The starting design is an antibody Fv, the paired variable domains of a heavy chain (HC) and a light chain (LC), set against a TIGR03086 family protein from an Actinomycetes bacterium. Every complex here is a computer model, and every binding outcome is a prediction drawn from it rather than a measurement.

Target sequence: MTVPDVVDDYRRATDAFGRRVALITGEQWGGSTPCTEWSVRDLVAHVLYEQLWIPPLVNGYTIFDVGDRLDGDQLGGDALGAWRRAQADVVKTIAIDGSLERIVNLSSGARSAADYLAEVTVDTLIHTWDLARAIGDDERLDDRLVRETLVAKCAEDEADFRLGGDDQSTLLSLFGRTP

Starting design: VH: DVQLQESGPSLVKPSQTLSLTCSVTGDSITSDMWSWIRKFPGNRLEYMGFVSSSGSTHYNPSLKSRISITRDTSKNQYYLDLNSVTTEDTATYYCANLSKFYWGQGTLVTVSA VL: DIVLTQSPATLSVTPGNSVSLSCRASQSVGKQLHWYQQKSHESPRLLIKYASTLESGIPSRFSGSGSGTDFTLSINSVETEDFGMYFCQQGFNLPVTFGGGTKLEIK

Here is the predicted structure of the unmutated complex.
Amino acid sequence: MTVPDVVDDYRRATDAFGRRVALITGEQWGGSTPCTEWSVRDLVAHVLYEQLWIPPLVNGYTIFDVGDRLDGDQLGGDALGAWRRAQADVVKTIAIDGSLERIVNLSSGARSAADYLAEVTVDTLIHTWDLARAIGDDERLDDRLVRETLVAKCAEDEADFRLGGDDQSTLLSLFGRTP
Amino acid sequence: DVQLQESGPSLVKPSQTLSLTCSVTGDSITSDMWSWIRKFPGNRLEYMGFVSSSGSTHYNPSLKSRISITRDTSKNQYYLDLNSVTTEDTATYYCANLSKFYWGQGTLVTVSA
Amino acid sequence: DIVLTQSPATLSVTPGNSVSLSCRASQSVGKQLHWYQQKSHESPRLLIKYASTLESGIPSRFSGSGSGTDFTLSINSVETEDFGMYFCQQGFNLPVTFGGGTKLEIK
Repeated sequence: MTVPDVVDDYRRATDAFGRRVALITGEQWGGSTPCTEWSVRDLVAHVLYEQLWIPPLVNGYTIFDVGDRLDGDQLGGDALGAWRRAQADVVKTIAIDGSLERIVNLSSGARSAADYLAEVTVDTLIHTWDLARAIGDDERLDDRLVRETLVAKCAEDEADFRLGGDDQSTLLSLFGRTP
Repeated sequence: DVQLQESGPSLVKPSQTLSLTCSVTGDSITSDMWSWIRKFPGNRLEYMGFVSSSGSTHYNPSLKSRISITRDTSKNQYYLDLNSVTTEDTATYYCANLSKFYWGQGTLVTVSA
Repeated sequence: DIVLTQSPATLSVTPGNSVSLSCRASQSVGKQLHWYQQKSHESPRLLIKYASTLESGIPSRFSGSGSGTDFTLSINSVETEDFGMYFCQQGFNLPVTFGGGTKLEIK
């Protein structure tokens, strides 16, 4: 059985998001995004926040242990630097032998660290499209991640989606986007 | 008020498959991890496995070739199949959610010829 | 697998006295250690979650402490209703594991 490489998938998704963060101009930070409640800065801050939670939770801390330590402005004056440090900390955490077998406790319920990482990877993939559209960059996502995510979603929902057509548009529509 | 209720046979013959159902009310099995635990005579507790919100499973390596956990989200039920049982599988079987700390009442299953 | 070793196996106590139960993990589980009471013919009852957090509805004479590998459940002024089995459980790593239990009985 070929096990999906959740570490490689995470790196690919977060590298792609980081490439778009690097392209944001000063004027664009206040612009709107497909997430109608969020500016570009709000979107990047949200996605960064999702990454910052991974190391403490995989290391066995609860949401109560962390409390509000991750609240507030985590982007600061160097958003790309903040992103790269967060990605590096996650990669360091999940490289530890046995870490993907750990139990992570979220307010939405418990799951394995492997499942948690996969969930954050999908969220990052979708928000890469949001960011790319918001800044006028190339909206094409990683074809392999798109396909893998769509296959997994079909299985999870016990649904028959049309595969092999425009998989990216299909996936984005499942997540409430109008591509 | 969440309730977990085990059901199934109380007697199973050696070499057969032990099959149990957990019916969940008051919470959805489409979130969180939903587990099977057993307690042997002599008070030893053993985690058997879970089914997760995505439908993925984890099995205790001690059981991995014999165990299958499945679910039916439309019935809000999840299931245990333990193959090729022996008298050493005689235990009280619980369904449980170990993140929210819900436990069923338990059902004694005796494996005997 | 993370092995949880509970000691003592049996603890005899006169009601009104205080006791401490030990649970030691073979490797760090952080604070992902939970304590249960189980009486005959009942399901496990959660007492303490995350090493030290008292579950709602549990008497304040119960308390928990520790992190990493060494954990203690304390019962101040044991009452007759407290006799039974006590288990620790780690929720840090798969597979989930339980301790062998401590029987609390009347001296």

Residues are numbered sequentially along each chain, not by an antibody scheme, and those without an HC or LC label belong to the target.

In CDR-H1, HC Asp32 rests on Gly109 and hydrogen-bonds to the backbone of Ala110, while HC Met33 lies against Ala110 and Arg111. HC Ser56, in CDR-H2, hydrogen-bonds to Asp115. LC Gln32 meets Gly60, and LC Tyr50 leans on Thr62. CDR-L3 pairs main chain to main chain with the target, LC Phe92 with Ile103 and LC Leu94 with Glu101. The side chain of LC Phe92 also covers Asn59, Gly60 and Arg102.

Each design is made from, and compared with, the best one so far, called the incumbent.

## Design 1: HC S31H

HC Ser31, in CDR-H1, only grazes the target's loop residue Ser108. With histidine in its place, predicted binding is essentially unchanged, and the starting design remains the incumbent. The larger ring touches Ser108 just as lightly, which suggests a position at the rim of the interface.

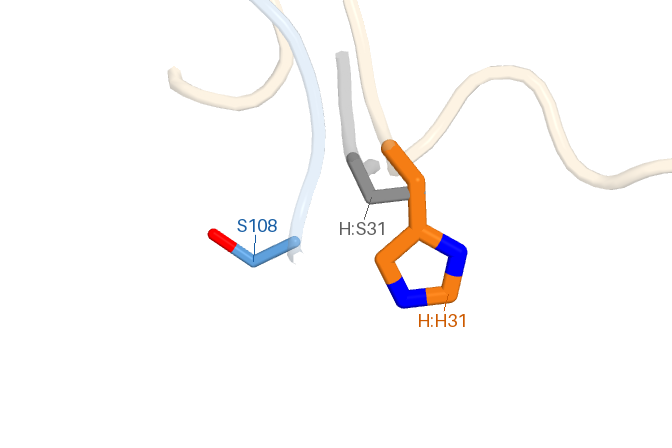
HC S31H is shown beside Ser108, with the old side chain in gray, the new one in orange and the target in blue. Dashes in these pictures mark polar contacts in a single prediction; the text follows the consensus of the predictions, so the two can differ.

## Design 2: LC Y50S

This mutation removes the CDR-L2 ring that leans on Thr62. The design comes out level in the prediction and is not kept. LC Ser50 has no lasting contact with the target, so the packing on Thr62 appears dispensable.

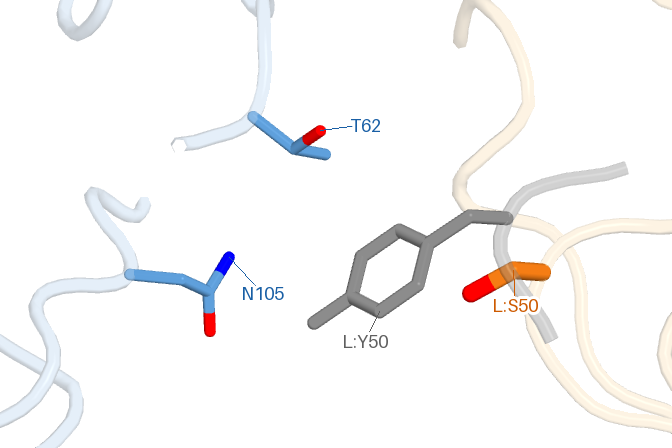
LC Y50S is shown with Thr62 and Asn105.

## Design 3: HC S54T and LC Q32H

HC Ser54, in CDR-H2, brushes Asp115 and Glu156. LC Gln32, in CDR-L1, lies against Gly60 and hydrogen-bonds to its backbone. With both mutations, the design is predicted to bind better and becomes the incumbent.

HC Thr54 now packs against Glu156, plausibly helped by its extra methyl group, and LC His32 keeps the bond to Gly60. The HC framework also joins in: HC Arg71 hydrogen-bonds to the backbone of Glu156, and HC Thr73 to Glu158. Against this, HC Asp72 comes near the like charge of Glu158, and LC Tyr50 stops packing on Thr62. The broader HC contact may account for the gain, but neither mutation can be credited alone.

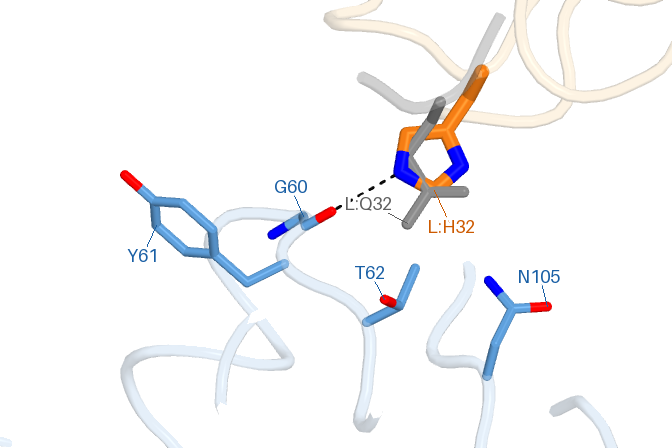
LC Q32H is shown with Gly60, Tyr61, Thr62 and Asn105.

## Design 4: HC S31T

HC Ser31, still in light contact with Ser108, now becomes threonine. The prediction hardly moves, and the incumbent stays. HC Thr31 skims Ser108 as serine does, while the bond from HC Thr73 to Glu158 disappears without evident cost. Position 31 seems indifferent among the side chains tried.

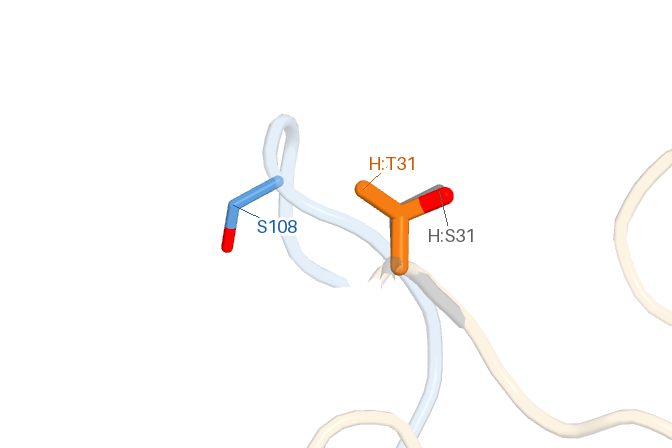
HC S31T is shown next to Ser108.

## Design 5: LC L94H

LC Leu94 packs against Glu101 and Ile103 and shares a main-chain hydrogen bond with Glu101. Histidine here is predicted to weaken binding severely, and the mutation is dropped. The model finds no reliable placement for the antibody, so there are no new contacts to read. A flat, polar ring is probably a poor substitute for leucine against the hydrophobic Ile103.

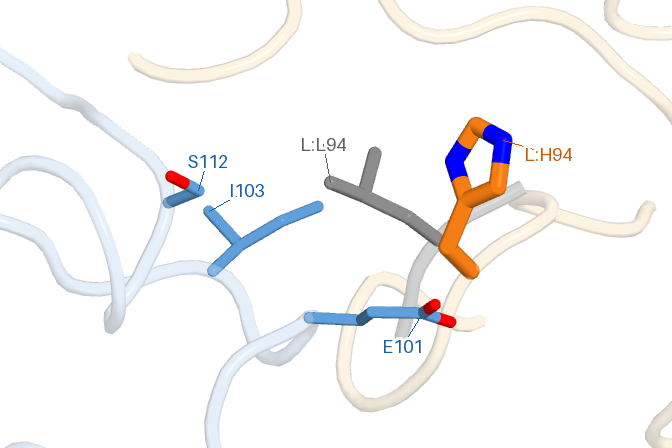
LC L94H is shown with Glu101, Ile103 and Ser112.

## Design 6: LC G91L

LC Gly91, in CDR-L3, has no side chain and scarcely reaches Ile103. The leucine design performs on a par with the incumbent in silico and is set aside. LC Leu91 does pack against Ile103, while LC Asn93 loses its packing on Arg102. There is evidently room for a side chain, although an added contact need not bring a net gain.

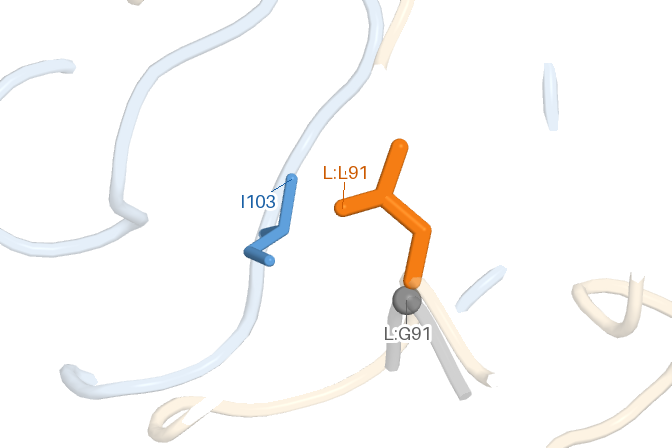
LC G91L is shown beside Ile103.

## Design 7: LC N93S

LC Asn93 lies against Arg102, between the two CDR-L3 residues that pair with the target's backbone. Shortening it to serine is predicted to stabilize the complex, and this design takes over as incumbent. LC Ser93 makes only glancing contact with Glu101, Arg102 and Ile103, so the contacts do not explain the gain. Perhaps a smaller residue lets the loop settle more easily.

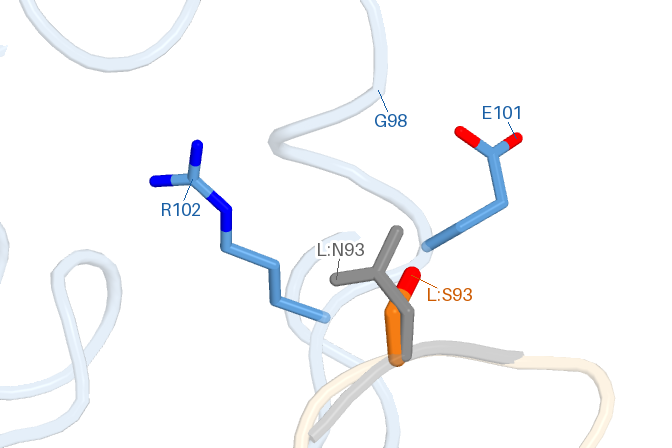
LC N93S is shown with Gly98, Glu101 and Arg102.

## Design 8: LC Y50M

In the incumbent, LC Tyr50 only brushes Asn105. With methionine there, the design comes out far behind in the prediction and is discarded. LC Met50 just reaches Thr62. Since serine is tolerated in Design 2, albeit on an earlier background, loss of the ring is not a sufficient reason, and the contacts offer no other.

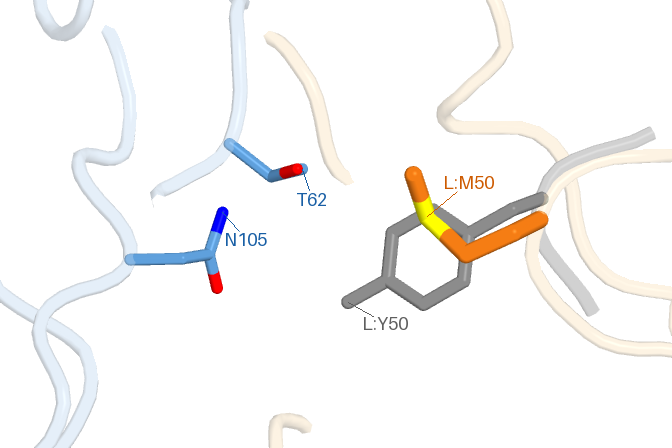
LC Y50M is shown with Thr62 and Asn105.

## Design 9: HC S99E

HC Ser99, in CDR-H3, sits at the edge of contact with Asn105 and Ala110. Glutamate is predicted to destabilize the complex greatly, so serine stays. No dependable pose emerges. A long, charged side chain may be hard to fit and to solvate beside these uncharged strand residues.

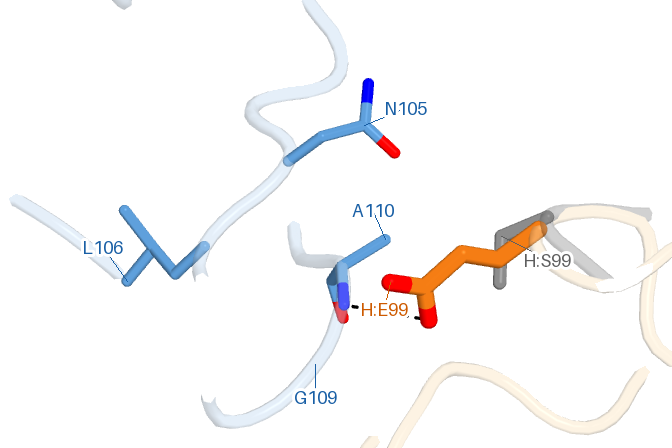
HC S99E is shown with Asn105, Leu106, Gly109 and Ala110.

## Design 10: LC H32Y and LC F92W

Both mutations enlarge a ring. LC His32 rests on Gly60 and hydrogen-bonds to its backbone, while LC Phe92 packs on Arg102 and pairs with the main chain of Ile103. Predicted binding stays about the same, and neither mutation is carried forward.

LC Tyr32 reproduces the contacts with Gly60. LC Trp92 keeps those of phenylalanine and also reaches Gly60. The larger rings seem to do much the same jobs as the smaller ones.

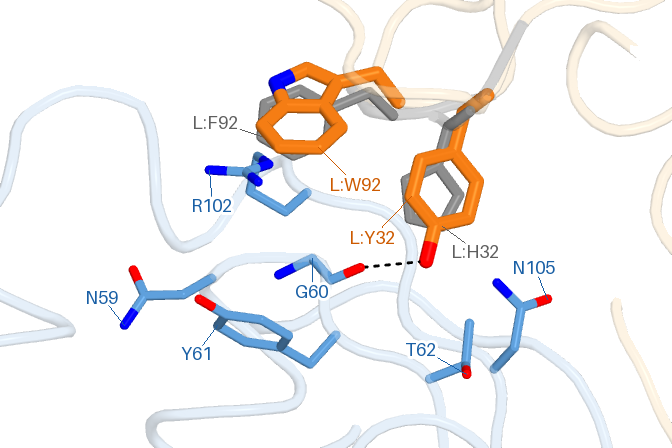
LC F92W and LC H32Y are shown with Asn59, Gly60, Tyr61, Thr62, Arg102 and Asn105.

## Design 11: LC G91P and LC F92S

These neighbors in CDR-L3 change together: LC Gly91, which grazes Ile103, and LC Phe92, which covers Arg102 and bonds to the Ile103 backbone. The design underperforms badly in silico and is abandoned. Its placement on the target is uncertain. Proline could distort the backbone pairing, and serine gives up the aromatic packing, so either or both may be responsible.

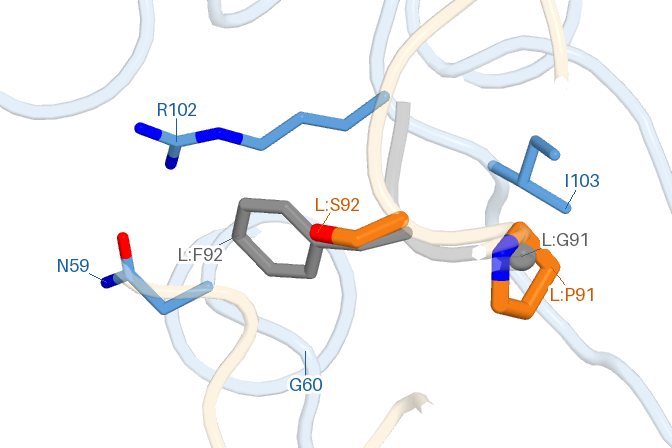
LC F92S and LC G91P are laid onto the earlier design's pose, with Asn59, Gly60, Arg102 and Ile103.

## Design 12: HC S56D

HC Ser56 hydrogen-bonds to Asp115, on a target helix. The aspartate design is predicted to bind far worse, and the incumbent holds. Although the model settles on no convincing pose, the chemistry suggests a reason: a hydroxyl can donate a hydrogen bond to Asp115, whereas a second carboxylate would repel it.

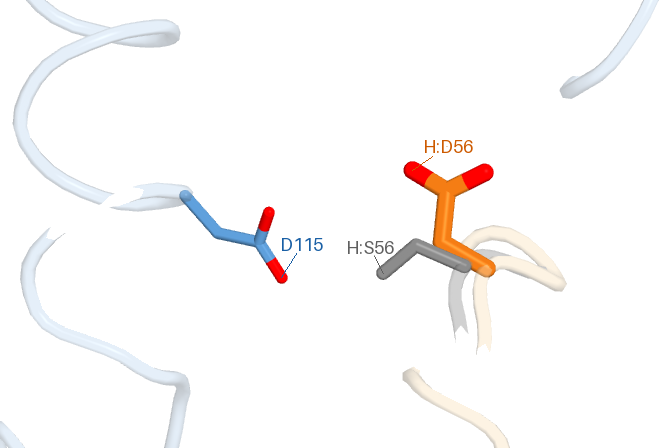
HC S56D is laid onto the earlier design's pose, beside Asp115.

## Design 13: LC H32N and LC G91Q

Amides replace LC His32, the partner of Gly60, and LC Gly91, which lies just within reach of Ile103. The pair is predicted to weaken binding sharply and is not retained. No trustworthy arrangement of the complex results. Asparagine may be too short to reach Gly60, or glutamine too polar for Ile103, and this design cannot separate the two.

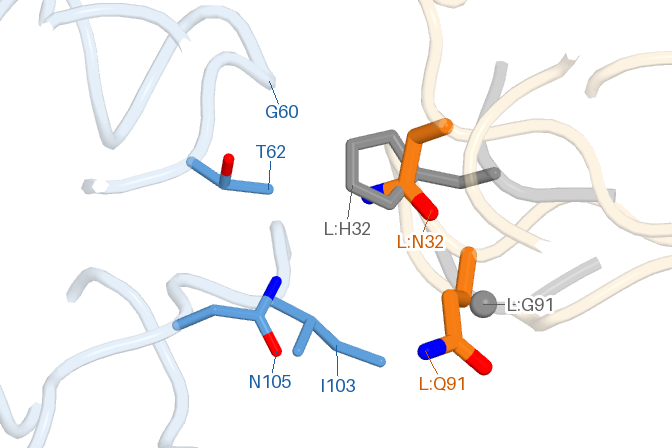
LC H32N and LC G91Q are shown with Gly60, Thr62, Ile103 and Asn105.

## Design 14: HC S52R and LC F92H

HC Ser52, in CDR-H2, lightly touches Asp115, and LC Phe92 engages Arg102 and the backbone of Ile103. With both replaced, the prediction is roughly a tie, leaving the incumbent in place.

The antibody, however, sits differently. HC Arg52 hydrogen-bonds to Ser107, and LC His92 merely skims Thr62 and Asn105. The tie therefore does not show that histidine can do phenylalanine's job in the original pose.

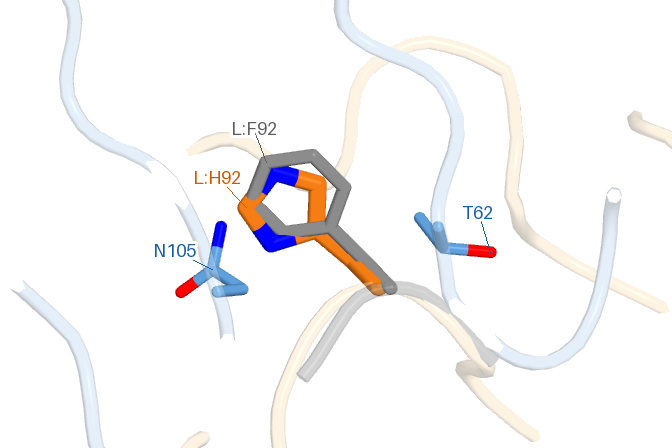
LC F92H is shown with Thr62 and Asn105, with the old binder laid onto the new pose.

## Design 15: LC G91F

LC Gly91, with its faint contact to Ile103, now becomes phenylalanine. This design comes out ahead in the prediction and is the new incumbent. The ring packs against both Ile103 and Ala110, whereas the leucine of Design 6 packs against Ile103 alone. Bridging two hydrophobic strand residues is a likely source of the gain, though those two designs also differ at LC position 93.

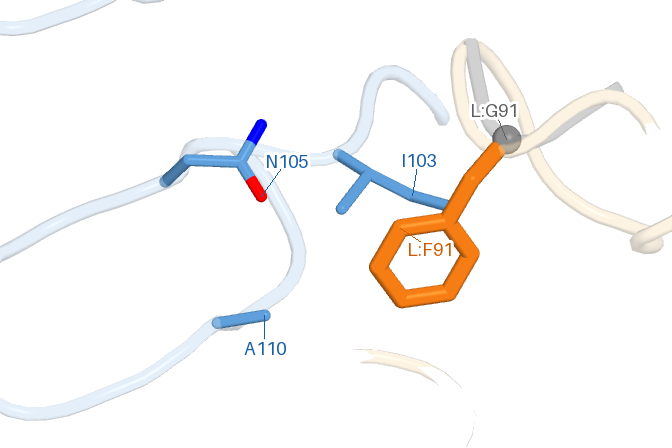
LC G91F is shown with Ile103, Asn105 and Ala110.

## Design 16: HC D32Y and LC F91T

HC Asp32 rests on Gly109 and hydrogen-bonds to the backbone of Ala110, and LC Phe91 spans Ile103 and Ala110. Mutating both is predicted to destabilize the complex severely, so neither change is kept. The pose is too uncertain to interpret. Tyrosine may not reproduce the backbone bond, and threonine is probably too small to span the hydrophobic patch, but their shares of the loss are unknown.

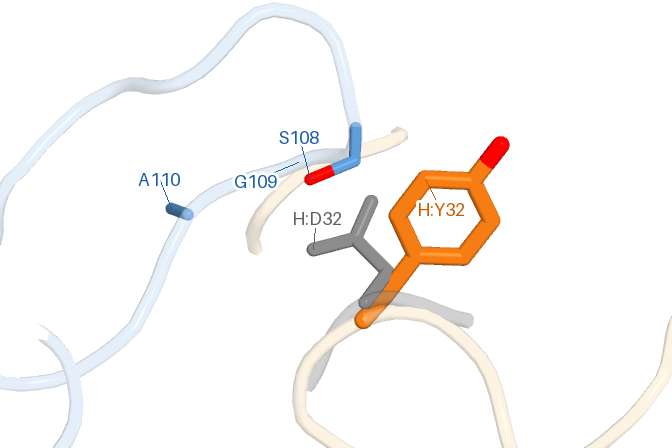
HC D32Y is shown with Ser108, Gly109 and Ala110.

## Design 17: HC D32K

Here HC Asp32, in contact with Gly109 and the Ala110 backbone, changes alone. Lysine underperforms by a wide margin in silico and is rejected, with no credible pose. Aspartate presumably accepts its hydrogen bond from a backbone NH, which lysine's side chain cannot do. A need for a short acceptor would also fit Design 16.

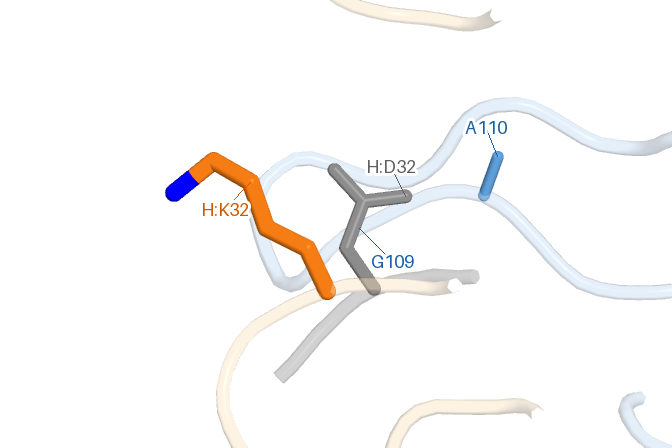
HC D32K is shown with Gly109 and Ala110.

## The resulting design

The best overall is Design 15, which carries HC S54T with LC Q32H, G91F and N93S. It is predicted to bind far better than the starting design, with moderate confidence in the modeled interface.

Final design: VH: DVQLQESGPSLVKPSQTLSLTCSVTGDSITSDMWSWIRKFPGNRLEYMGFVSSTGSTHYNPSLKSRISITRDTSKNQYYLDLNSVTTEDTATYYCANLSKFYWGQGTLVTVSA VL: DIVLTQSPATLSVTPGNSVSLSCRASQSVGKHLHWYQQKSHESPRLLIKYASTLESGIPSRFSGSGSGTDFTLSINSVETEDFGMYFCQQFFSLPVTFGGGTKLEIK

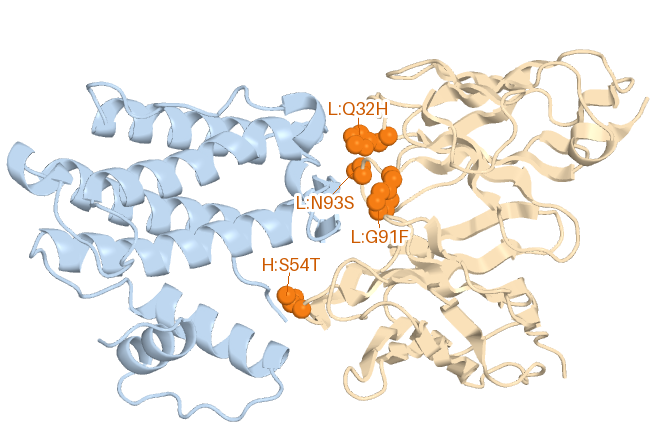
The whole final complex is shown with the target in pale blue, the binder in pale orange and the side chains that differ from the start as orange spheres.

On the LC side, the predictions favor a CDR-L3 that pairs with the backbone of Glu101 and Ile103 and surrounds Ile103 with hydrophobic side chains: phenylalanine at 91, reaching across to Ala110, and leucine at 94. Between them, they favor a large aromatic at 92 over Arg102 and Gly60, and serine over asparagine at 93. LC position 32 suits a side chain able to hydrogen-bond to the Gly60 backbone, as glutamine, histidine and tyrosine do.

On the HC side, they favor aspartate at 32 for the Ala110 backbone, a hydroxyl at 56 for Asp115, and the small serine at 99. HC Met33 covers Ala110 and Arg111 but is never varied, and HC Thr54 meets Glu156 but is tested only alongside LC Q32H. HC position 31 offers little either way.

The predictions argue against acidic residues at HC 56 or 99, lysine at HC 32, histidine at LC 94 and methionine at LC 50. They also disfavor the paired changes that put proline or a polar residue at LC 91, although that position's own part in those losses is unresolved.